# Editing an antibody Fv against a Staphylococcaceae globin

The binder covered a largely helical surface of a globin from Staphylococcaceae, where acidic and basic side chains lay among phenylalanines and leucines. Its VH and VL domains both reached this surface. All structures and binding effects described here were computed, and none was measured.

Target sequence: MTSPYEAIGQEKLYAVIDRFYDYVKADDRINHLFPAELNETARKQKQFLTQFLGGPSLYTEEHGHPMLRMRHLPFQITPAARDAWLENMHRALDDFEIDEPVKNYIFERLSLTATHMVNTE

Starting design: VH: EVQLVQSGAEVKKPGESLKISCKGSGYTSDRYLVGWVRQMPGKGLEWMGIIFFGWLSTRYSPSFQGQVTISADKSITTAYLQWSSLKASDTAMYYCARRDLISDDASKFLWGQGTLVTVSS VL: DIVMTQTPLSSPVTLGQPASISCRSSQSLVDEFIPTLLSWLQQRPGQPPRLLIYEVSKRDSGVPDRFSGSGAGTDFTLKISRVEAEDVGVYYCMQSKEYPFTFGGGTKVEIK

Here is the predicted structure of the unmutated complex.
Amino acid sequence: MTSPYEAIGQEKLYAVIDRFYDYVKADDRINHLFPAELNETARKQKQFLTQFLGGPSLYTEEHGHPMLRMRHLPFQITPAARDAWLENMHRALDDFEIDEPVKNYIFERLSLTATHMVNTE
Amino acid sequence: EVQLVQSGAEVKKPGESLKISCKGSGYTSDRYLVGWVRQMPGKGLEWMGIIFFGWLSTRYSPSFQGQVTISADKSITTAYLQWSSLKASDTAMYYCARRDLISDDASKFLWGQGTLVTVSS
Amino acid sequence: DIVMTQTPLSSPVTLGQPASISCRSSQSLVDEFIPTLLSWLQQRPGQPPRLLIYEVSKRDSGVPDRFSGSGAGTDFTLKISRVEAEDVGVYYCMQSKEYPFTFGGGTKVEIK
Repeated sequence: MTSPYEAIGQEKLYAVIDRFYDYVKADDRINHLFPAELNETARKQKQFLTQFLGGPSLYTEEHGHPMLRMRHLPFQITPAARDAWLENMHRALDDFEIDEPVKNYIFERLSLTATHMVNTE
Repeated sequence: EVQLVQSGAEVKKPGESLKISCKGSGYTSDRYLVGWVRQMPGKGLEWMGIIFFGWLSTRYSPSFQGQVTISADKSITTAYLQWSSLKASDTAMYYCARRDLISDDASKFLWGQGTLVTVSS
Repeated sequence: DIVMTQTPLSSPVTLGQPASISCRSSQSLVDEFIPTLLSWLQQRPGQPPRLLIYEVSKRDSGVPDRFSGSGAGTDFTLKISRVEAEDVGVYYCMQSKEYPFTFGGGTKVEIK
């Protein structure tokens, strides 16, 4: 059984994440929630999404279980910040050739996860 | 107010084609997942398939694969359910249901009012 | 496909008395990252389905607090604490964790 991580592959997943942060840098709706230099942020996101999609548990091995250590993901998450985050991720996914069932699965799961993390009105 | 409006009731003969619609309100269509649900007279609900508006990607329930076509027009936020050749057994109520993947309500379905399709000689 | 099994098929209830509807999934609906996508719908006679409960236990806007959902894993329950005349209809559980999404067979609630 092929995981979504195996279906997209590490190289393409990392490229999507790098493109996503290029969009985040340029998006005033959300860029203030991130440090000026995004290298470490991107590195952690690659670990998280690898695990999130059924790949190696890279995030948990370094940072602890994601649900217990969500402090490394967006803090002070408003609905507007969540929306901007998801819109930028959608754009990044759309920039690459990814099988549509895999792309749909990735985005739907991110949608449900991001909504679950809203903590500020 | 209910924001999914389905096309009106249809009376058809076996062998005729039919395309029914489900129009949503909203400012961007990329964020929506829309599905179609059949309810045969006196019976329960059954999912037929879904479409992701962002990439116009469809997934069908196995028993409906090849039996209907689900499509969408993003410019008017409208999903369609289409038969190339109706059968008497297609007589049913058809509901559309929508999730807004970029919202507080990503896990919730909003339901249309239904479209009654009657197929008889 | 995840099979959803509802019991009872019919629940005649005296006005003001409680009703309890069970839903069992053929496999766990638990996921490490996303909420449990188990919903309850109400379909009044002649009307479209209406969302009552989402994510197992969360009431949709405008749904009276006499409706409550509970459960985990494979076993889920919808309770109506005091059945009113307007509660007559068929109730469905639904999973949206995996494609194809699937419904339970329905439970008819009626006043006896």

Residues are numbered sequentially along each chain, not by an antibody scheme. Each candidate was made from the running best and compared with it. Binder residues carry a VH or VL label, and unlabelled residues belong to the globin.

## VH G54S

VH G54S, in CDR-H2, scored far above the starting design and became the running best. The glycine had only grazed His90, whereas the serine lay against it and formed a hydrogen bond. VH Arg31 also gained contact with His90, and VH Leu101 with Ser111. A small polar side chain probably suited the unused space beside the histidine ring.

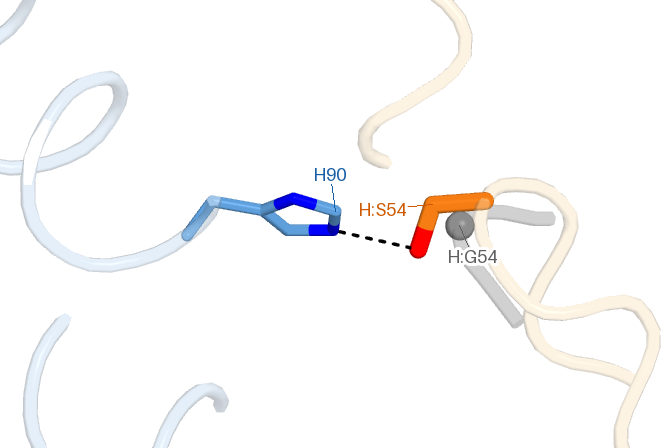
VH G54S beside His90, with the old residue gray, the new one orange and the target blue. Throughout, dashed lines are the polar contacts of just the one model drawn; the discussion ignores those that don't recur across predictions.

## VH R31T and D104W

Together, VH R31T and D104W ranked far lower. In CDR-H1, threonine still touched His90 but lost the arginine's salt bridge to Glu87. In CDR-H3, tryptophan merely brushed Arg82 and Thr115, where aspartate had paired with Arg82. Lost charge pairing was a plausible cause, though neither edit was tested alone.

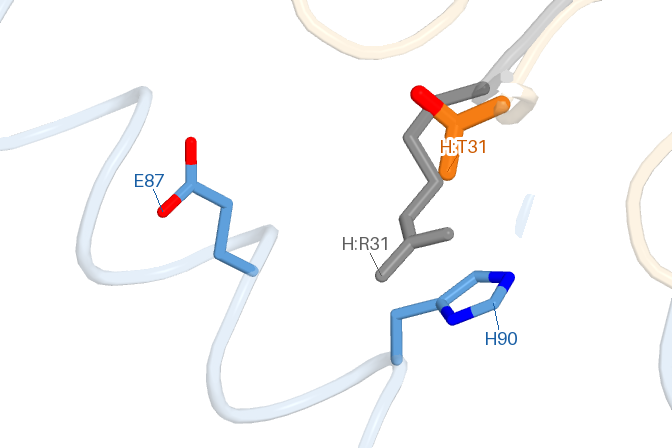
VH R31T with the globin's Glu87 and His90.

## VH R99N

VH R99N scored far below the running best. This CDR-H3 arginine had rested against Glu108 in a salt bridge, which a short, neutral asparagine could not reproduce. The candidate could not be placed reliably on the globin, so its new contacts were unknown.

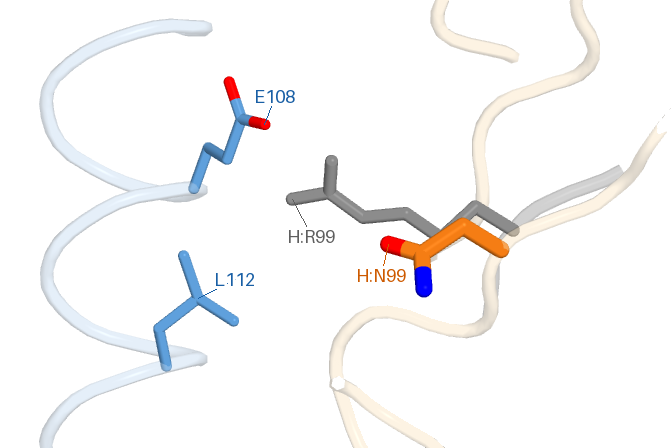
VH R99N with the globin's Glu108 and Leu112.

## VH R31Y

VH R31Y ranked about level with the running best and was not kept. Tyrosine gave up the salt bridge but laid its ring against Glu87, His90 and Phe107. Either that packing made up for the charge pair, or the pair had contributed little.

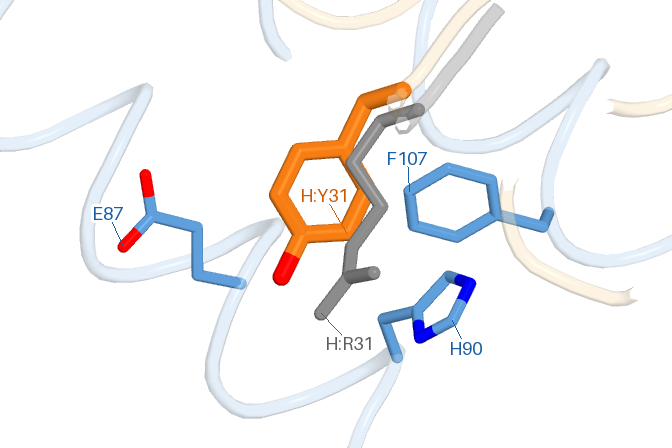
VH R31Y among Glu87, His90 and Phe107.

## VH S29R and R31A

Combining VH S29R and R31A left the ranking essentially unchanged, and neither was carried forward. VH Ser29 had scarcely reached Glu87, while its replacement formed salt bridges with Asp83 and Glu87. VH Ala31 touched Phe107 instead of Glu87 and His90. The new arginine may have stood in for the old one.

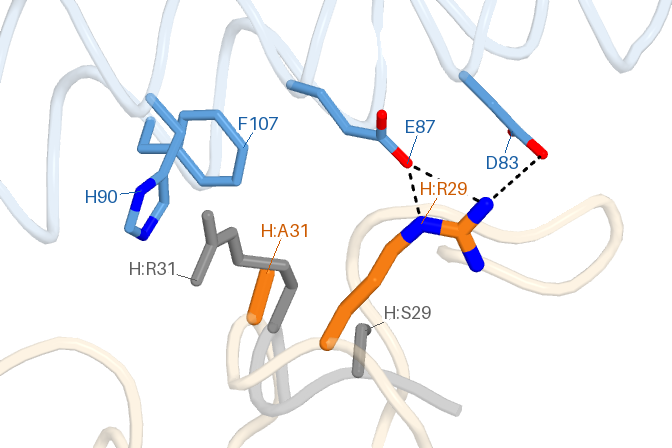
VH S29R and R31A near Asp83, Glu87, His90 and Phe107.

## VH L33N and W55Y, VL F33T

The candidate with VH L33N, VH W55Y and VL F33T ranked far lower. In CDR-H2, VH Tyr55 hydrogen-bonded to His90 and Asp94 but lacked the tryptophan's contacts with Leu93 and Phe107. VH Asn33 lost a marginal contact with Glu108. In CDR-L1, VL Thr33 still met Phe48 and Phe52 and added Leu68. Reduced aromatic surface may have mattered, but the edits' effects could not be separated.

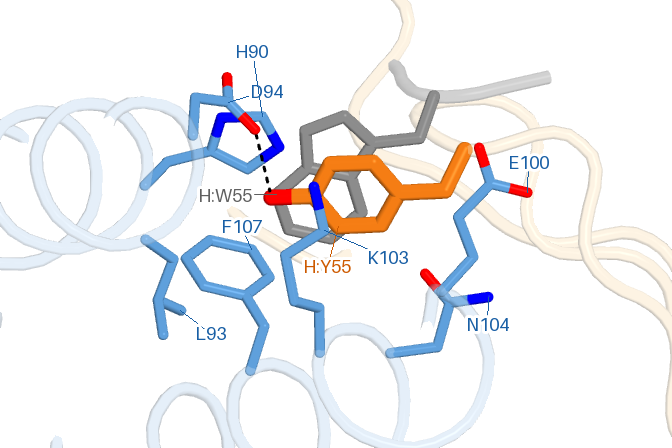
VH W55Y with nearby target residues, including His90, Leu93, Asp94 and Phe107.

## VH R31N

VH R31N scored about the same as the running best and was set aside. Asparagine exchanged the Glu87 salt bridge for a hydrogen bond to His90 and contact with Phe107. As with tyrosine, the result suggested that this salt bridge was replaceable.

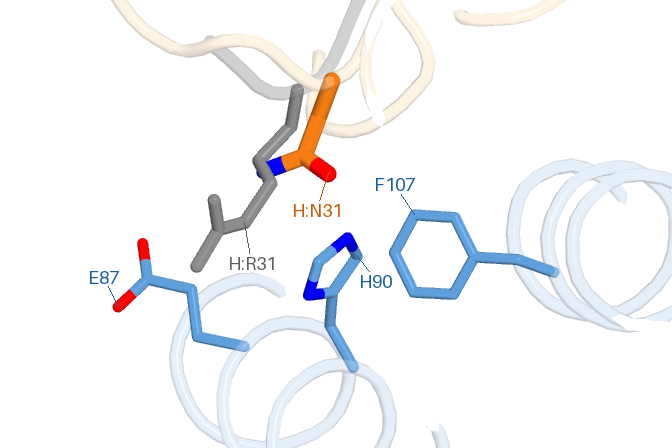
VH R31N beside Glu87, His90 and Phe107.

## VH D100P, VL F33Y

VH D100P with VL F33Y ranked higher, and both were carried forward. VL Tyr33 preserved the packing against Phe48 and Phe52 and the backbone hydrogen bond with Thr113, adding contact with Met67 and a hydrogen bond to Gln51. A hydroxyl-bearing ring seemed suited to this hydrophobic patch with its polar edge. Neither residue at VH position 100 made lasting contact with the globin, but proline could have helped by stiffening CDR-H3, so the gain belonged to the pair.

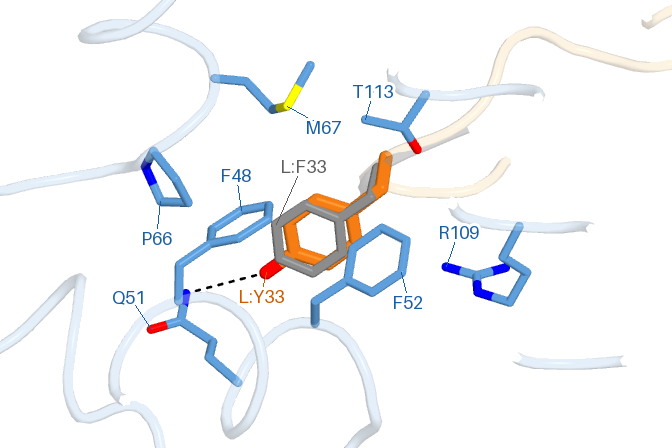
VL F33Y with target residues including Phe48, Gln51, Phe52, Met67 and Thr113.

## VH R31F, L101I and D104I

VH R31F, L101I and D104I together scored far below the new running best. VH Phe31 lay against Glu87, His90 and Phe107, much as the tolerated tyrosine had. VH Ile101 kept Phe107 but lost the packing and backbone hydrogen bond with Ser111, and VH Ile104 could not pair with Arg82. These CDR-H3 losses were the likelier explanation.

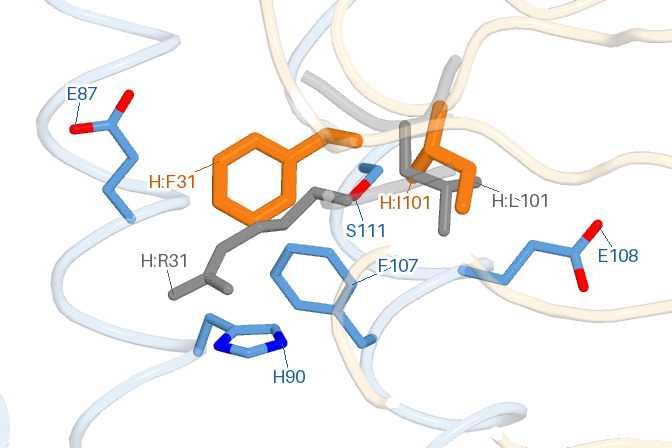
VH L101I and R31F near Glu87, His90, Phe107, Glu108 and Ser111.

## VH S57Y and I102V, VL F101H

With VH S57Y, VH I102V and VL F101H, the candidate scored above the running best and replaced it. VH Tyr57 stayed against Glu100 and reached Pro101, giving up the serine's hydrogen bond to Asn104. The smaller VH Val102 retained Asp83, Leu86 and Phe107 but released Glu87. In CDR-L3, VL His101 lost a faint contact with Glu108. Meanwhile VH Trp55 gained packing against Asp94 and Glu100 and a backbone hydrogen bond with Asn104. A closer fit of CDR-H2 may have explained the gain, but no single edit could be credited.

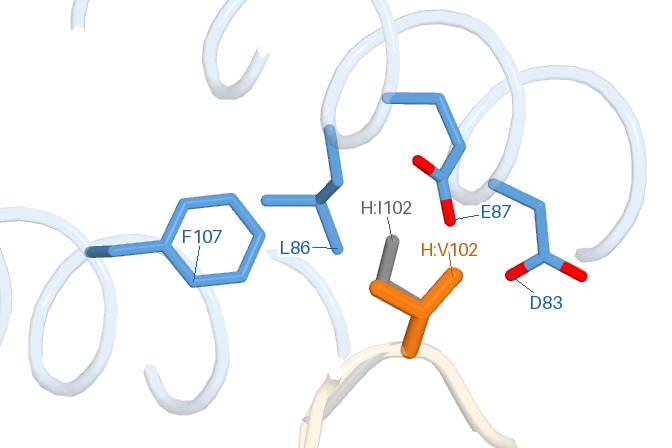
VH I102V among Asp83, Leu86, Glu87 and Phe107.

## VH R99Y

VH R99Y ranked far lower. Tyrosine only skimmed Leu112, losing the arginine's packing and salt bridge with Glu108, and VH Phe52 also lost contact with that glutamate. Since both small and large neutral replacements fared poorly, a long, positively charged side chain appeared important here.

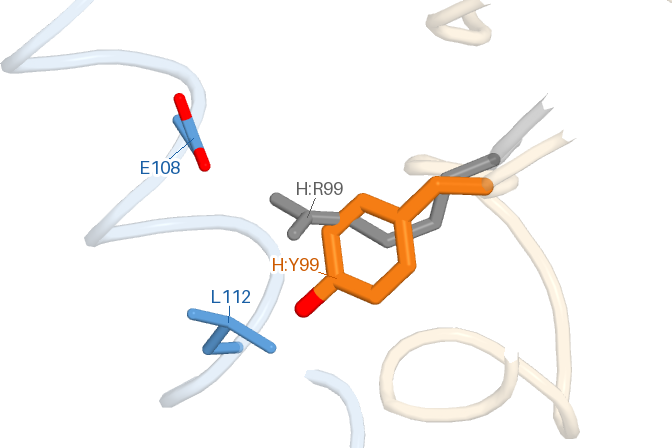
VH R99Y beside Glu108 and Leu112.

## VH W55F and S103R, VL D31E

The combination of VH W55F, VH S103R and VL D31E scored far below the running best. Phenylalanine, lacking the indole NH, made no hydrogen bond to Asp94, and it no longer reached Leu93, Glu100 or Phe107. VH Arg103 lost the serine's backbone hydrogen bonds with Arg82 and Thr115. VL Glu31 preserved the salt bridge to Arg109, which made the VH edits the more probable causes.

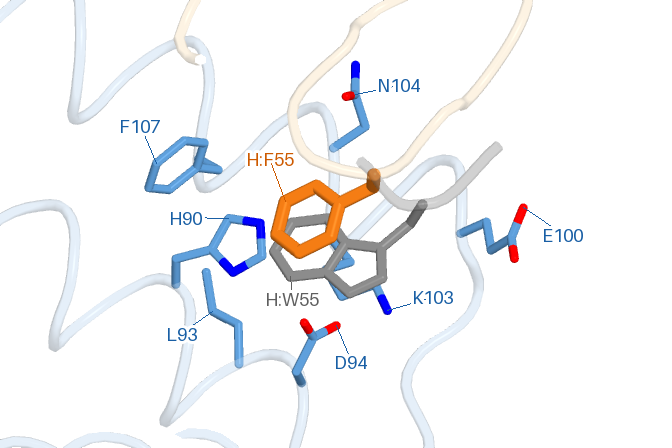
VH W55F with target residues including Leu93, Asp94, Asn104 and Phe107.

## VH W55Q

On its own, VH W55Q ranked far lower. Glutamine touched Glu100 and hydrogen-bonded to Asn104, but left His90, Leu93, Asp94, Lys103 and Phe107. Neighbouring VH Ser54 also lost its hold on His90. The broad indole therefore seemed both to cover the helical surface and to help position the loop.

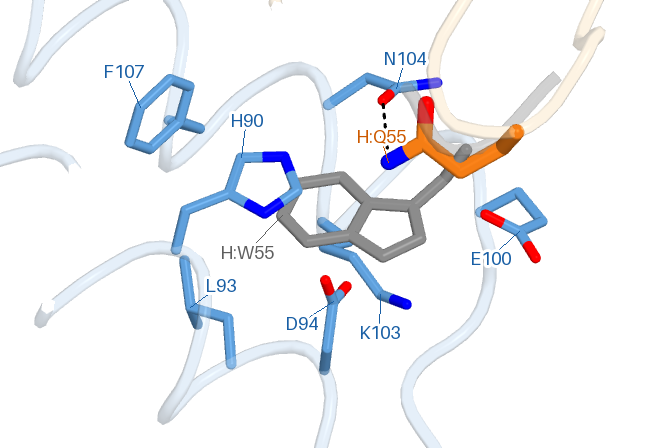
VH W55Q with target residues including His90, Asp94, Glu100 and Asn104.

## VH W55T and Y57F

VH W55T paired with Y57F scored far below the running best. The modelled placement was too uncertain to reveal new contacts. Threonine was much too small to match the tryptophan's reach from His90 to Phe107, which probably mattered more than removing a hydroxyl from the ring near Glu100 and Pro101.

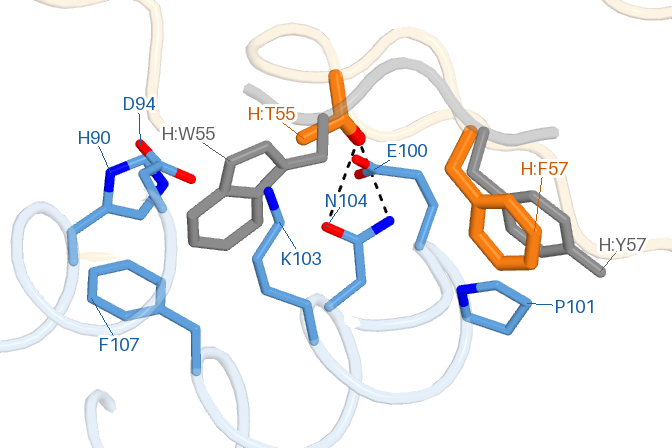
VH W55T and Y57F with target residues including His90, Asp94, Glu100, Pro101 and Phe107.

## VH F52T, VL Y33I and I34F

VH F52T with VL Y33I and I34F ranked far lower. Previously, VH Phe52 had covered Asn104 and Glu108, VL Tyr33 had met Phe48, Phe52 and Met67, and VL Ile34 had touched Leu112. No dependable arrangement of the complex emerged, so contacts could not show which change in size or shape was responsible.

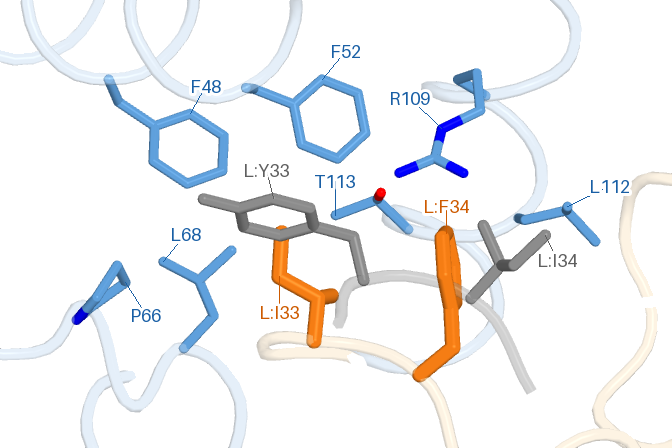
VL Y33I and I34F with target residues including Phe48, Phe52, Leu112 and Thr113.

## The final design

The best design overall carried VH G54S, S57Y, D100P and I102V with VL F33Y and F101H. It ranked far higher than the start, and its interface was predicted with confidence.

Final sequence: VH: EVQLVQSGAEVKKPGESLKISCKGSGYTSDRYLVGWVRQMPGKGLEWMGIIFFSWLYTRYSPSFQGQVTISADKSITTAYLQWSSLKASDTAMYYCARRPLVSDDASKFLWGQGTLVTVSS VL: DIVMTQTPLSSPVTLGQPASISCRSSQSLVDEYIPTLLSWLQQRPGQPPRLLIYEVSKRDSGVPDRFSGSGAGTDFTLKISRVEAEDVGVYYCMQSKEYPHTFGGGTKVEIK

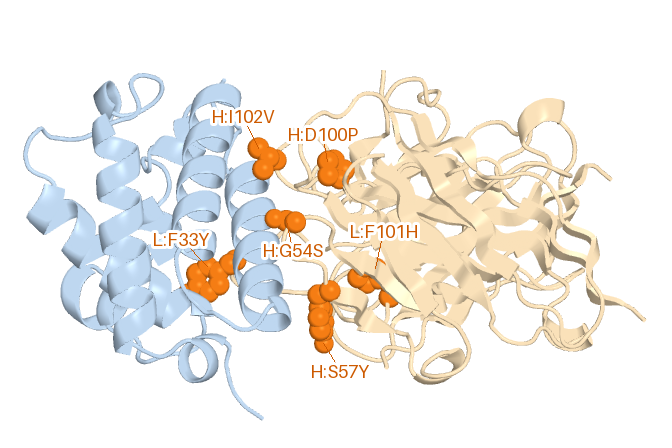
The whole final complex, with the globin pale blue, the binder pale orange and side chains that differ from the start as orange spheres.

## What this globin wanted from a binder

The predictions favored tryptophan at VH position 55, spanning Leu93 and Phe107 while hydrogen-bonding to Asp94, and arginine at VH position 99, paired with Glu108. They also favored serine over glycine at VH position 54, beside His90. Single edits supported each of these preferences.

Evidence from combined edits was less direct. In CDR-H3, it favored keeping VH Leu101 against Phe107 and Ser111, the small VH Ser103 near Thr115, and the acidic VH Asp104 opposite Arg82. Tyrosines at VL position 33, on the Phe48 and Phe52 patch, and at VH position 57, over Glu100 and Pro101, belonged to higher-ranking combinations, as did VH Pro100, VH Val102 and VL His101. VH position 31 accepted arginine, tyrosine or asparagine about equally.

For predicted binding, the changes to avoid were shrinking VH Trp55, neutralizing VH Arg99 and, less certainly, replacing VH Asp104 with a hydrophobic side chain.